An antibody Fv against pea TIC22

An arginine on one helix of TIC22, a chloroplast protein from Pisum sativum, is the landmark of this site: in the starting model, loops from both antibody chains close around it. Every structure and outcome here comes from computational prediction, and none has been measured.

The target sequence is ATLTPNHVAKSLAGTSVYTVSNSDNEFVLMSDAEGAKSIGLLCFRQEDAEAFLAQVRSRKKEFRGGAKVVPITLDQVYMLKVEGIAFRFLPDPVQIKNALELRAANRGSFDGVPVFQSDLLVVKKKNKRYCPVYFSKEDLEYELSKVSRSSKGVGVSQHIMVGSFEDVLKKMELSEKSSGWEDLVFIPPGKKHSQHMQEVIA

The starting Fv is VH: EVQLVQSGAEVKKPGESLKISCKGSGYSFTGYWLGWVRQMPGKGLDWIGIIYPGDSDTYYSPSFQGQVTMSVDKSITTAYLQWNSLKASDTAMYYCARLSEYDFYGMDVWGQGTLVTVSS VL: DIQMTQSPSSLSASVGDRVTITCRASQGIRSWLAWYQQKPEKAPKSLIYAAYSLQSGVPSRFSGSGSGTDFTLTISSLQPEDFATYYCQQYYSYPYTFGQGTKLEIK

Predicted structure:
């Protein structure tokens, strides 16, 4: 059997993103780039959602008194996506820069929300192995700096892998139980993986 | 296909009036802000302002306030840029461009431009 | 008004080169920056919105980065069709303003 939506959602718990709602607490939707469908914008930084709110208010007078920035967790977003709501992420620009620097110089743009992982980091808890996936390269680097001195001596360049959050989610959704994809856990920006594990696994 | 088609080149003398047009097609004309941009010969791009065809609300760049008038005729999906009295310094290429919904994708569709030449 | 300053004003490069153009805002504009490409006698073409997102149909060799006041446009491997003038524009606060442009020429 493939991983359930609840399992995928649970792996995303604790990470907040920001969107704009109207006075009726409905997401403010906009056309996607192709004009084909309506999408909700989800910003990893609150300040980007605040800037988008200002544009919404400037463009439609009906939103001036009632539209607001609201937080939503990625597990809630995932369940809404399962229900058929379309979203577009606006990543943290620092993480876009980090992703571009990790790729080959001639590859060009990065599409999607960057996520970072290292094969040097595996967390064992209750006889189970968890593979932490970070939204912040800096948080991953902090955890790597705590690995033994011999690990630091092997490679300063470190084998940090970068991927797309969207691609990882798609692979999780298509994977069978016991494939290893069930052991991923996403680490919110600014949290240590051990602290986050206690908050979501308990 | 979303298009903005502008009126043809104009040659005018100082003091004459002028109204140039930008016709939108392939999208809901009244649902998107439309902007005007000036490019003087050999120079960069200057933002003139934006107009919302749905209610004719406008925002002008301060350097263009009172110098030019933006308007729309939504029944024929056409926007206008108008001068009451042209100056030689108005010689430039003028572009219209659509702002995406809530400006998120920037100015995503551009007209081909209208060259305005003002000389005695 | 928010001033947008591009650097360099012009640049010569060869096909295959990696090219970087910078744009600096006089005050913070978050991520509300666009990049446009303009070829001689043509209208500008939208390349990048929200500082780092590619417009539909734009080749992946183009990339943008930055937020706040300092932004870059990079072409990872220059192609013959990339010789043009490039403009940044802030669309954070009225009046929206353009950089003065960067002319990219073939060497």
């Amino acid at each position: 059997a493939t991983l359930t939506p609840n399992h995928v959602a649970k792996s995303l718990a604790g990470t907040s993103v920001y969107t704009v709602s109207n006075s009726d607490n409905e997401f403010v939707l906009m056309s996607d780039a192709e004009g084909a469908k309506s999408i909700g914008l989800l910003c990893f930084r609150q300040e980007d959602a605040e800037a988008f709110l200002a544009q919404v208010r400037s463009r439609k007078k009906e939103f001036r008194g009632g539209a607001k920035v609201v937080p939503i967790t990625l597990d809630q977003v995932y369940m809404l996506k399962v229900e058929g709501i379309a979203f577009r992420f606006l990543p943290d620009p620092v993480q876009i820069k980090n992703a571009l620097e990790l790729r080959a110089a001639n590859r060009g743009s990065f599409d999607g929300v960057p996520v970072f992982q290292s094969d040097l980091l595996v967390v064992k808890k209750k006889n189970k192995r968890y593979c932490p996936v970070y939204f912040s390269k800096e948080d991953l680097e902090y955890e790597l700096s705590k690995v033994s001195r011999s690990s630091k001596g092997v490679g300063v360049s470190q084998h940090i892998m970068v991927g797309s959050f969207e691609d990882v989610l798609k692979k999780m959704e298509l994977s069978e139980k016991s494939s290893g994809w069930e052991d991923l856990v996403f680490i919110p920006p600014g949290k240590k993986h051990s602290q986050h594990m206690q908050e979501v696994i308990a | 296909e979303v298009q903005l088609v502008q009126s043809g080149a104009e040659v005018k003398k100082p003091g004459e009036s002028l109204k140039i047009s930008c016709k939108g097609s392939g999208y809901s004309f009244t649902g998107y802000w439309l902007g005007w941009v000036r490019q003087m010969p050999g120079k960069g791009l200057d933002w003139i302002g934006i107009i919302y065809p749905g209610d004719s609300d406008t925002y002008y760049s301060p350097s263009f306030q009172g110098q030019v008038t933006m308007s729309v005729d939504k029944s024929i999906t056409t926007a206008y840029l108008q001068w009451n009295s042209l100056k030689a310094s108005d010689t430039a290429m003028y572009y219209c461009a659509r702002l995406s919904e809530y400006d998120f994708y920037g100015m995503d569709v551009w007209g081909q431009g209208t060259l305005v030449t003002v000389s005695s | 008004d928010i001033q947008m300053t591009q650097s360099p004003s012009s640049l010569s490069a060869s096909v295959g080169d990696r090219v970087t153009i910078t744009c600096r805002a006089s005050q913070g504009i978050r991520s509300w920056l666009a990049w446009y490409q303009q070829k001689p006698e043509k209208a500008p073409k939208s390349l990048i919105y929200a500082a780092y997102s590619l417009q539909s149909g734009v080749p992946s060799r183009f990339s943008g980065s930055g937020s706040g006041t300092d932004f870059t446009l990079t072409i990872s491997s220059l192609q013959p069709e990339d010789f043009a003038t490039y403009y940044c524009q802030q669309y954070y606060s009225y009046p929206y303003t353009f950089g003065q442009g960067t002319k990219l020429e073939i060497k």

Numbering runs sequentially along each chain, with no antibody scheme applied. The arginine, target R59, forms a salt bridge with heavy-chain D103 in CDR-H3. On either side, heavy-chain Y102 and F104 cover a largely hydrophobic surface around target M30, while the light chain extends past target L90 and P93 to S109. Each step is compared with the baseline, the best design so far.

The first step pairs heavy-chain D103I with light-chain R30Y and is inferior by the score. The isoleucine lies against target F52, Q55, V56 and R59 but cannot keep the salt bridge, and the tyrosine adds target A51 to the existing E47 contact. The antibody also shifts. Extra packing may be a poor trade for the charge pair, though either mutation could be responsible. Neither is kept.

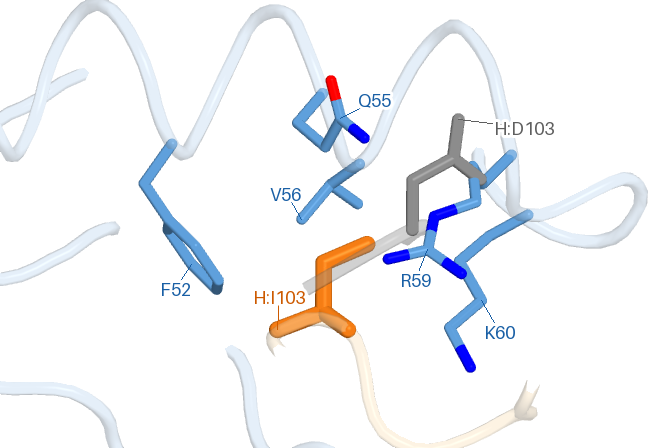
Heavy-chain D103I, with the old side chain in gray, the new one in orange, and target F52, Q55, V56, R59 and K60 in blue. Throughout, dashed lines are the polar contacts of just the one model drawn; some don't hold up in repeat predictions, and the text doesn't count them.

Light-chain A50Y, made alone, is superior by the score and becomes the baseline. The CDR-L2 alanine only grazes target L90, whereas the tyrosine rests against it, probably filling space that a methyl group leaves open. Light-chain Y52 gives up its own L90 contact and some hydrogen bonds disappear, but heavy-chain Y105 now reaches target M30 and light-chain W32 reaches Q55.

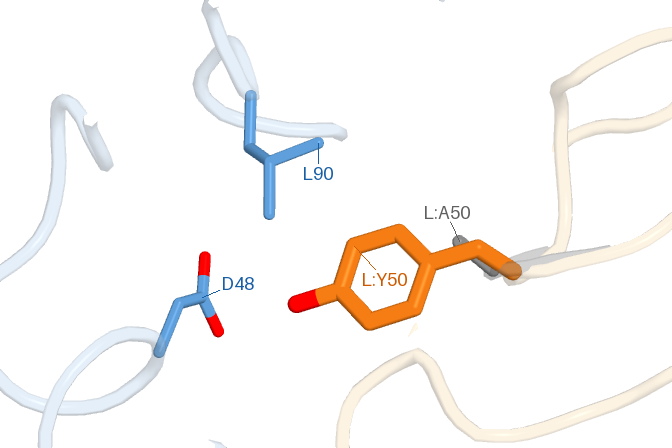
Light-chain A50Y beside target D48 and L90.

Next come heavy-chain F104M and light-chain Y52W, which together are far inferior by the score and are dropped. The methionine holds target M30 and L41 but loses L90. The tryptophan retains only target P93, giving up the tyrosine's hydrogen bond to the P91 backbone and its packing against P91 and I96. The pose moves, and heavy-chain Y105 loses its hydrogen bonds to the target backbone at S31 and A33. The original rings appear to fit better, although the damage cannot be divided between the mutations.

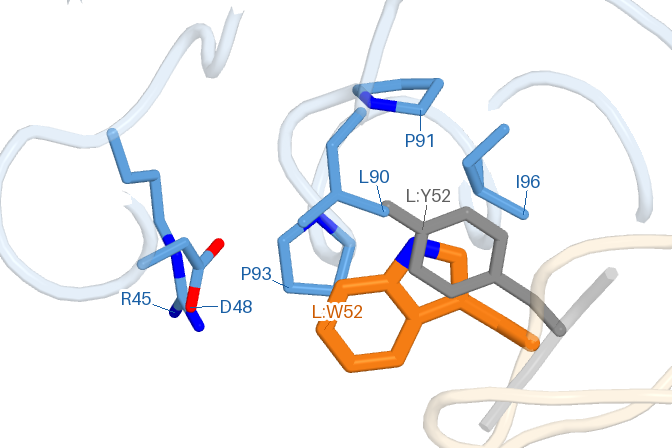
Light-chain Y52W near target L90, P91, P93 and I96.

Heavy-chain Y102I and F104W with light-chain L54S give a design far inferior by the score, also discarded. In the baseline, the two CDR-H3 rings cover target M30, L41, F52, V56 and L90, and the CDR-L2 leucine touches target S109. The variant cannot be placed reliably, so there are no new contacts to read. Shrinking one central side chain while enlarging the other plausibly spoils the fit, but the serine may also contribute.

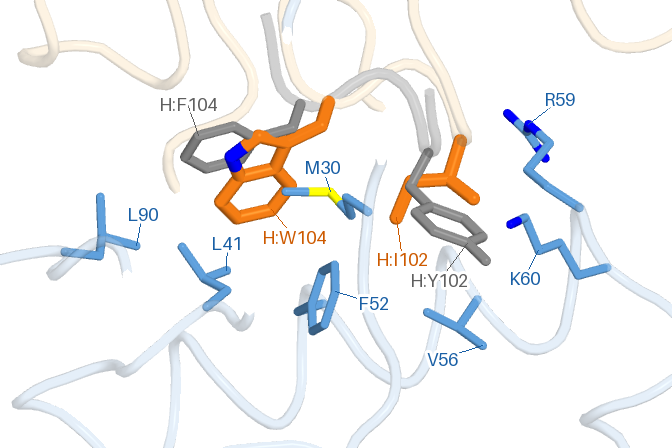
Heavy-chain Y102I and F104W with target M30, L41, F52, V56 and L90.

The combination of heavy-chain Y59R with light-chain R30G and Y92N is superior by the score, and all three are carried forward. None of the new residues makes a lasting contact. The glycine in CDR-L1 gives up packing against target E47, and the asparagine in CDR-L3 loses a faint touch on A51 and Q55. Meanwhile light-chain Y50 gains packing and a hydrogen bond with target D48. Removing bulk may let that tyrosine settle, but no single mutation can be credited.

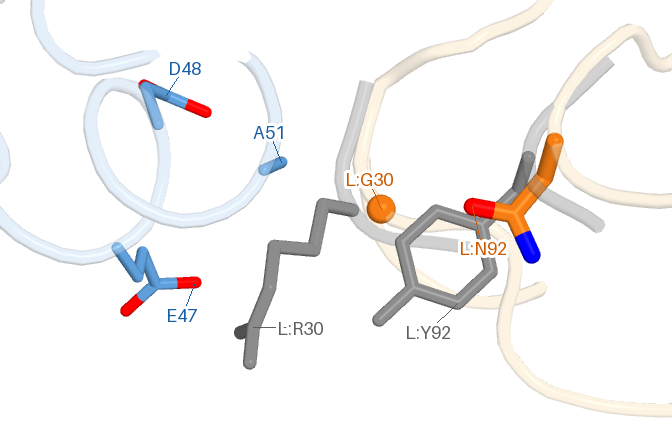
Light-chain R30G and Y92N near target E47, D48 and A51.

With heavy-chain G31K and S100R, the score is about unchanged and the baseline stays. Both positions acquire contacts: the CDR-H1 lysine bonds to the backbone of target G35, and the CDR-H3 arginine lies against A33. However, the arginine also approaches the like charge of target R88, the antibody shifts, and heavy-chain E101 and Y102 lose contacts. Gains and losses seem to cancel.

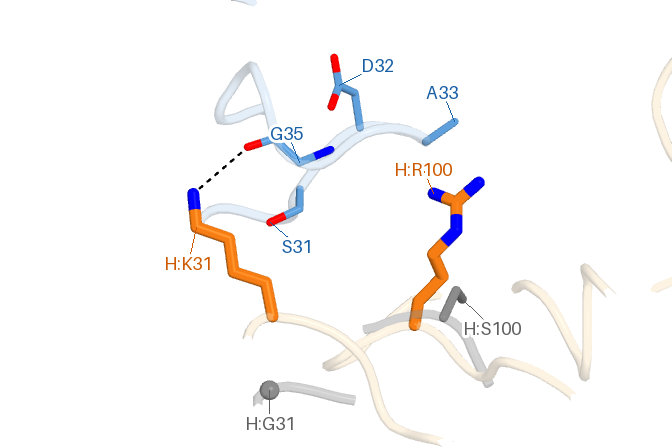
Heavy-chain S100R and G31K beside target S31, D32, A33 and G35.

Heavy-chain G31K, Y52W and R59T come out level by the score and are not adopted. These CDR-H1 and CDR-H2 positions have no persistent hold on the target before or after, which may explain the tolerance. A salt bridge appears between heavy-chain D55 and target K61 without evident benefit.

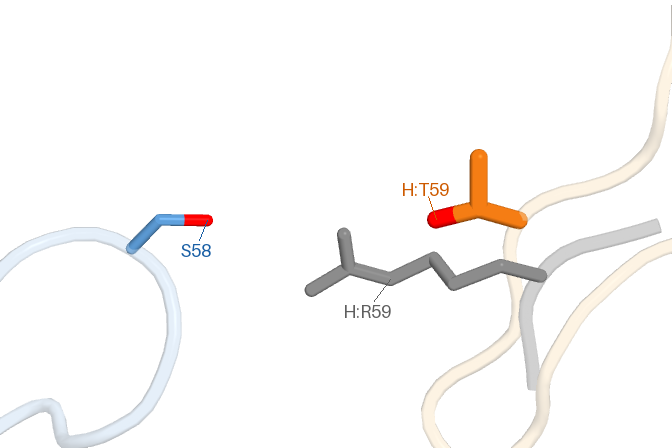
Heavy-chain R59T near target S58.

Heavy-chain G31K and R59T, now with light-chain G30R, are inferior by the score and are set aside. The lysine bonds to target S31, the threonine stays clear, and the restored arginine leans on target A51. Hydrogen bonds are lost from heavy-chain Y105 to target S31 and from light-chain S53 to R88. Because the same heavy-chain pair is tolerated in the previous step, suspicion falls on the long, charged side chain at light-chain position 30.

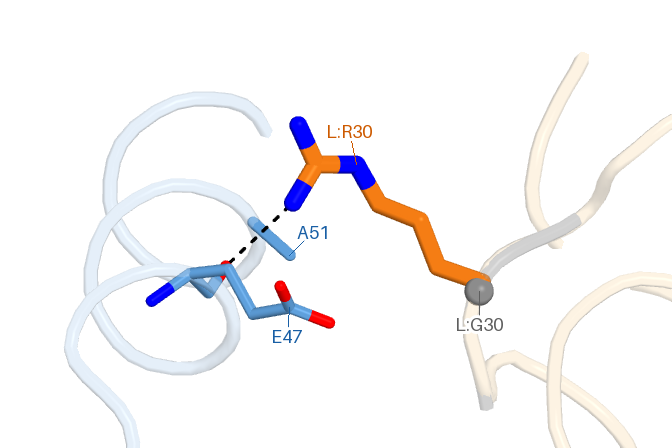
Light-chain G30R beside target E47 and A51.

Joining heavy-chain G31K and R59T to heavy-chain S100K is slightly superior by the score, and all three enter the baseline. Unlike the serine, K100 reaches the target loop, lying against S31 and bonding to the backbone of A33. Heavy-chain K31 merely brushes that loop, and T59 remains out of contact. Heavy-chain Y32 and E101 gain packing against target S31, while F104 lets go of target L41. A closer grip on the loop could explain the small gain.

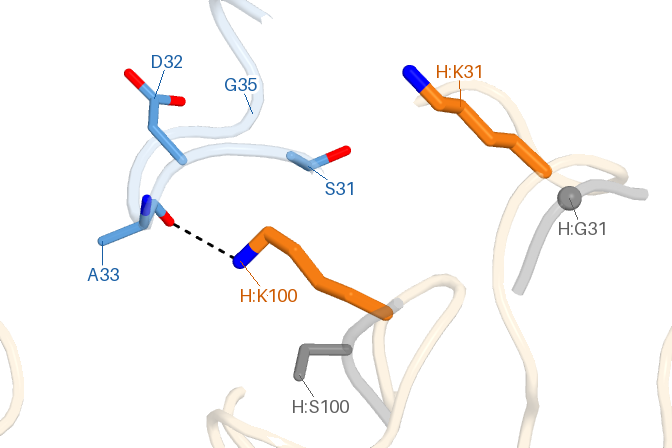
Heavy-chain S100K and G31K with target S31, D32, A33 and G35.

Heavy-chain K100S and Y102F with light-chain S31V are on a par by the score, so the baseline holds. The serine loses the lysine's loop contacts, while the valine picks up target P93. The phenylalanine stays against target M30, F52 and V56, exchanging Q55 and R59 for V28 and F63. This suggests that the ring matters more here than the hydroxyl.

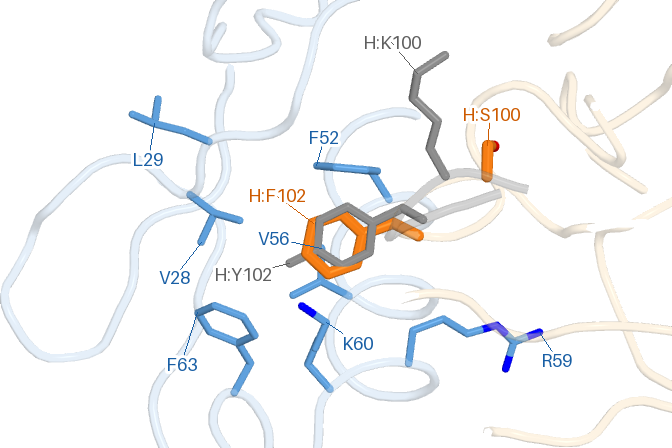
Heavy-chain Y102F and K100S, with target V28, F52, V56 and F63 among the residues drawn.

Heavy-chain K100S with light-chain G28S and S31T leaves the score much the same and is not retained. The new light-chain serine makes no stable contact, and the threonine, branched like valine, meets target P93. Contacts with target S31 fall away, but heavy-chain F104 regains L41 and heavy-chain D55 pairs with K61, perhaps in compensation.

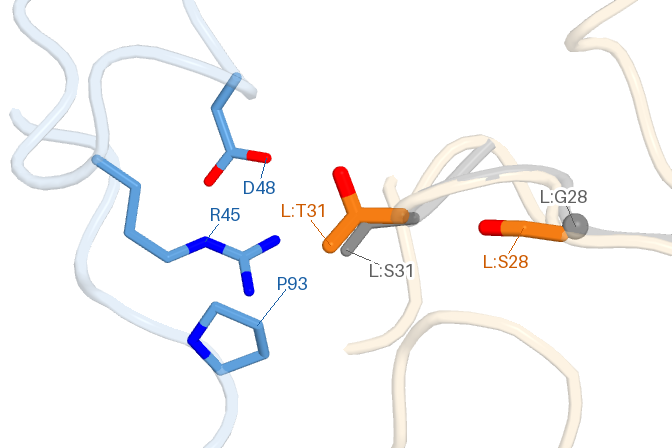
Light-chain S31T and G28S near target R45, D48 and P93.

Heavy-chain K100R and Y102F together are inferior by the score, leaving the baseline in place. The arginine hydrogen-bonds along target S31, D32 and A33, and the phenylalanine keeps the tyrosine's partners, so the local contacts do not explain the decline. Farther away, heavy-chain Y32 loses target S31, and light-chain R18 nears the like charge of target R107. Either could carry a cost.

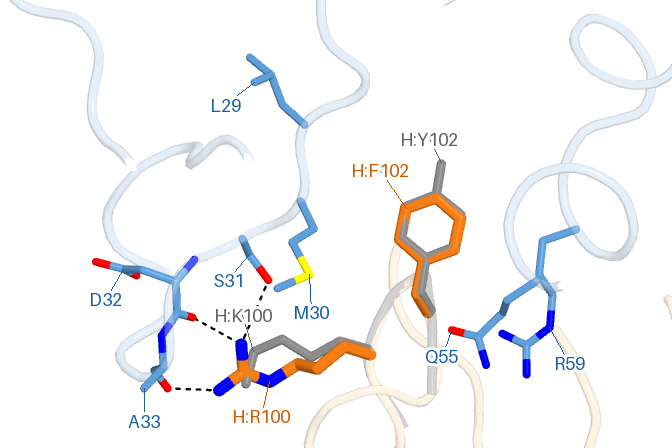
Heavy-chain Y102F and K100R with target M30, S31, D32, A33, Q55 and R59.

Heavy-chain S28R and K100S with light-chain S31T are comparable by the score and are not taken up. The CDR-H1 arginine finds no steady partner, and the threonine again meets target P93. Lost contacts at target S31 may be offset by new salt bridges from heavy-chain D55 and E101 to target K61 and K60, respectively.

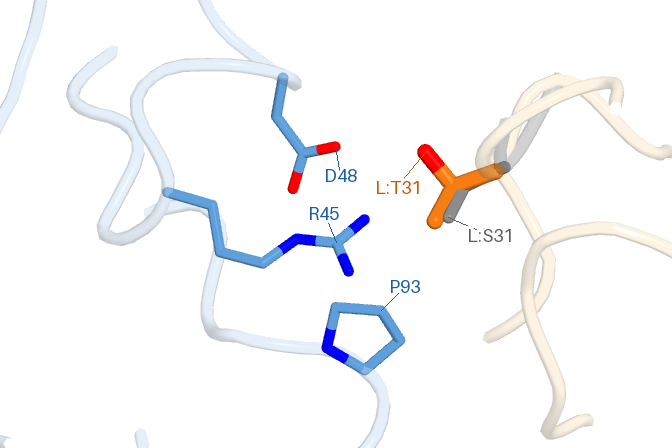
Light-chain S31T beside target R45, D48 and P93.

Heavy-chain K100S and Y102F with light-chain Y94W roughly tie by the score, and the baseline stands. The lysine's loop contacts go, and the phenylalanine again reaches target V28 and F63. In CDR-L3, the tyrosine only skims target S58 and R59, so probably little is lost when the tryptophan fails to engage.

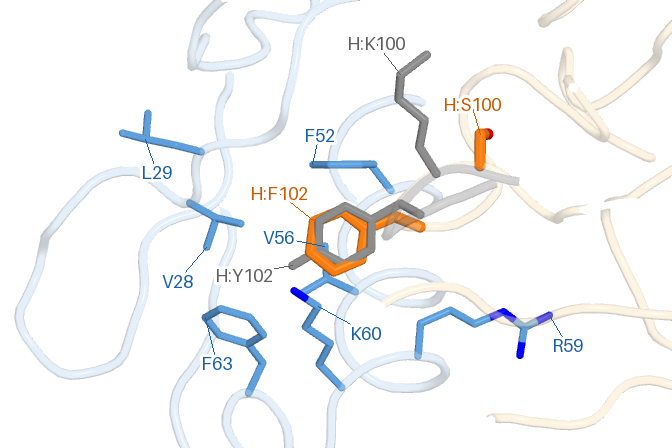
Heavy-chain Y102F and K100S, shown with target V28, F52, V56, K60 and F63.

The best design overall is the one from the ninth step, far superior to the start by the score and with a confidently predicted interface. It carries heavy-chain G31K, Y59T and S100K and light-chain R30G, A50Y and Y92N.

Its sequence is VH: EVQLVQSGAEVKKPGESLKISCKGSGYSFTKYWLGWVRQMPGKGLDWIGIIYPGDSDTTYSPSFQGQVTMSVDKSITTAYLQWNSLKASDTAMYYCARLKEYDFYGMDVWGQGTLVTVSS VL: DIQMTQSPSSLSASVGDRVTITCRASQGIGSWLAWYQQKPEKAPKSLIYYAYSLQSGVPSRFSGSGSGTDFTLTISSLQPEDFATYYCQQYNSYPYTFGQGTKLEIK

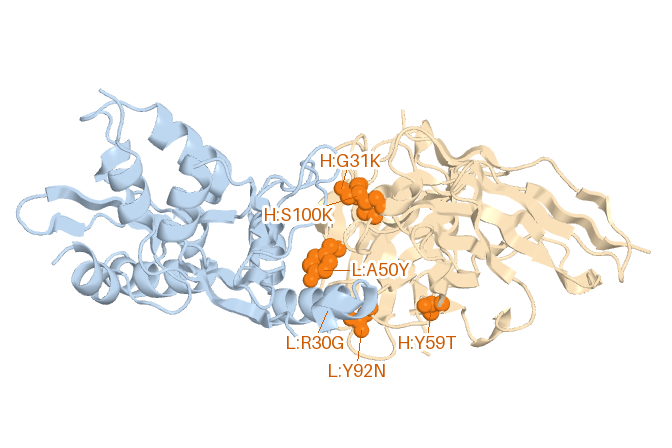
The whole final complex, with the target in pale blue, the antibody in pale orange and side chains that differ from the start as orange spheres.

The predictions favor an aromatic core in CDR-H3: tyrosine or phenylalanine at heavy-chain 102 against target M30, F52 and V56, phenylalanine at 104 against M30 and L90, and aspartate between them to pair with target R59. Heavy-chain E101 and Y105 hold the target's S31 to A33 loop, where lysine at heavy-chain 100 fits but appears dispensable. On the light chain, the clearest preference is tyrosine at 50, against target L90 and D48, supported by Y52 along target P91 to I96 and probably by a small residue at light-chain 30. The changes to avoid, each seen only in combination, are swapping heavy-chain D103 for a hydrophobic residue, removing the ring at heavy-chain 102, reshaping heavy-chain F104 or light-chain Y52, and putting bulk at light-chain 30.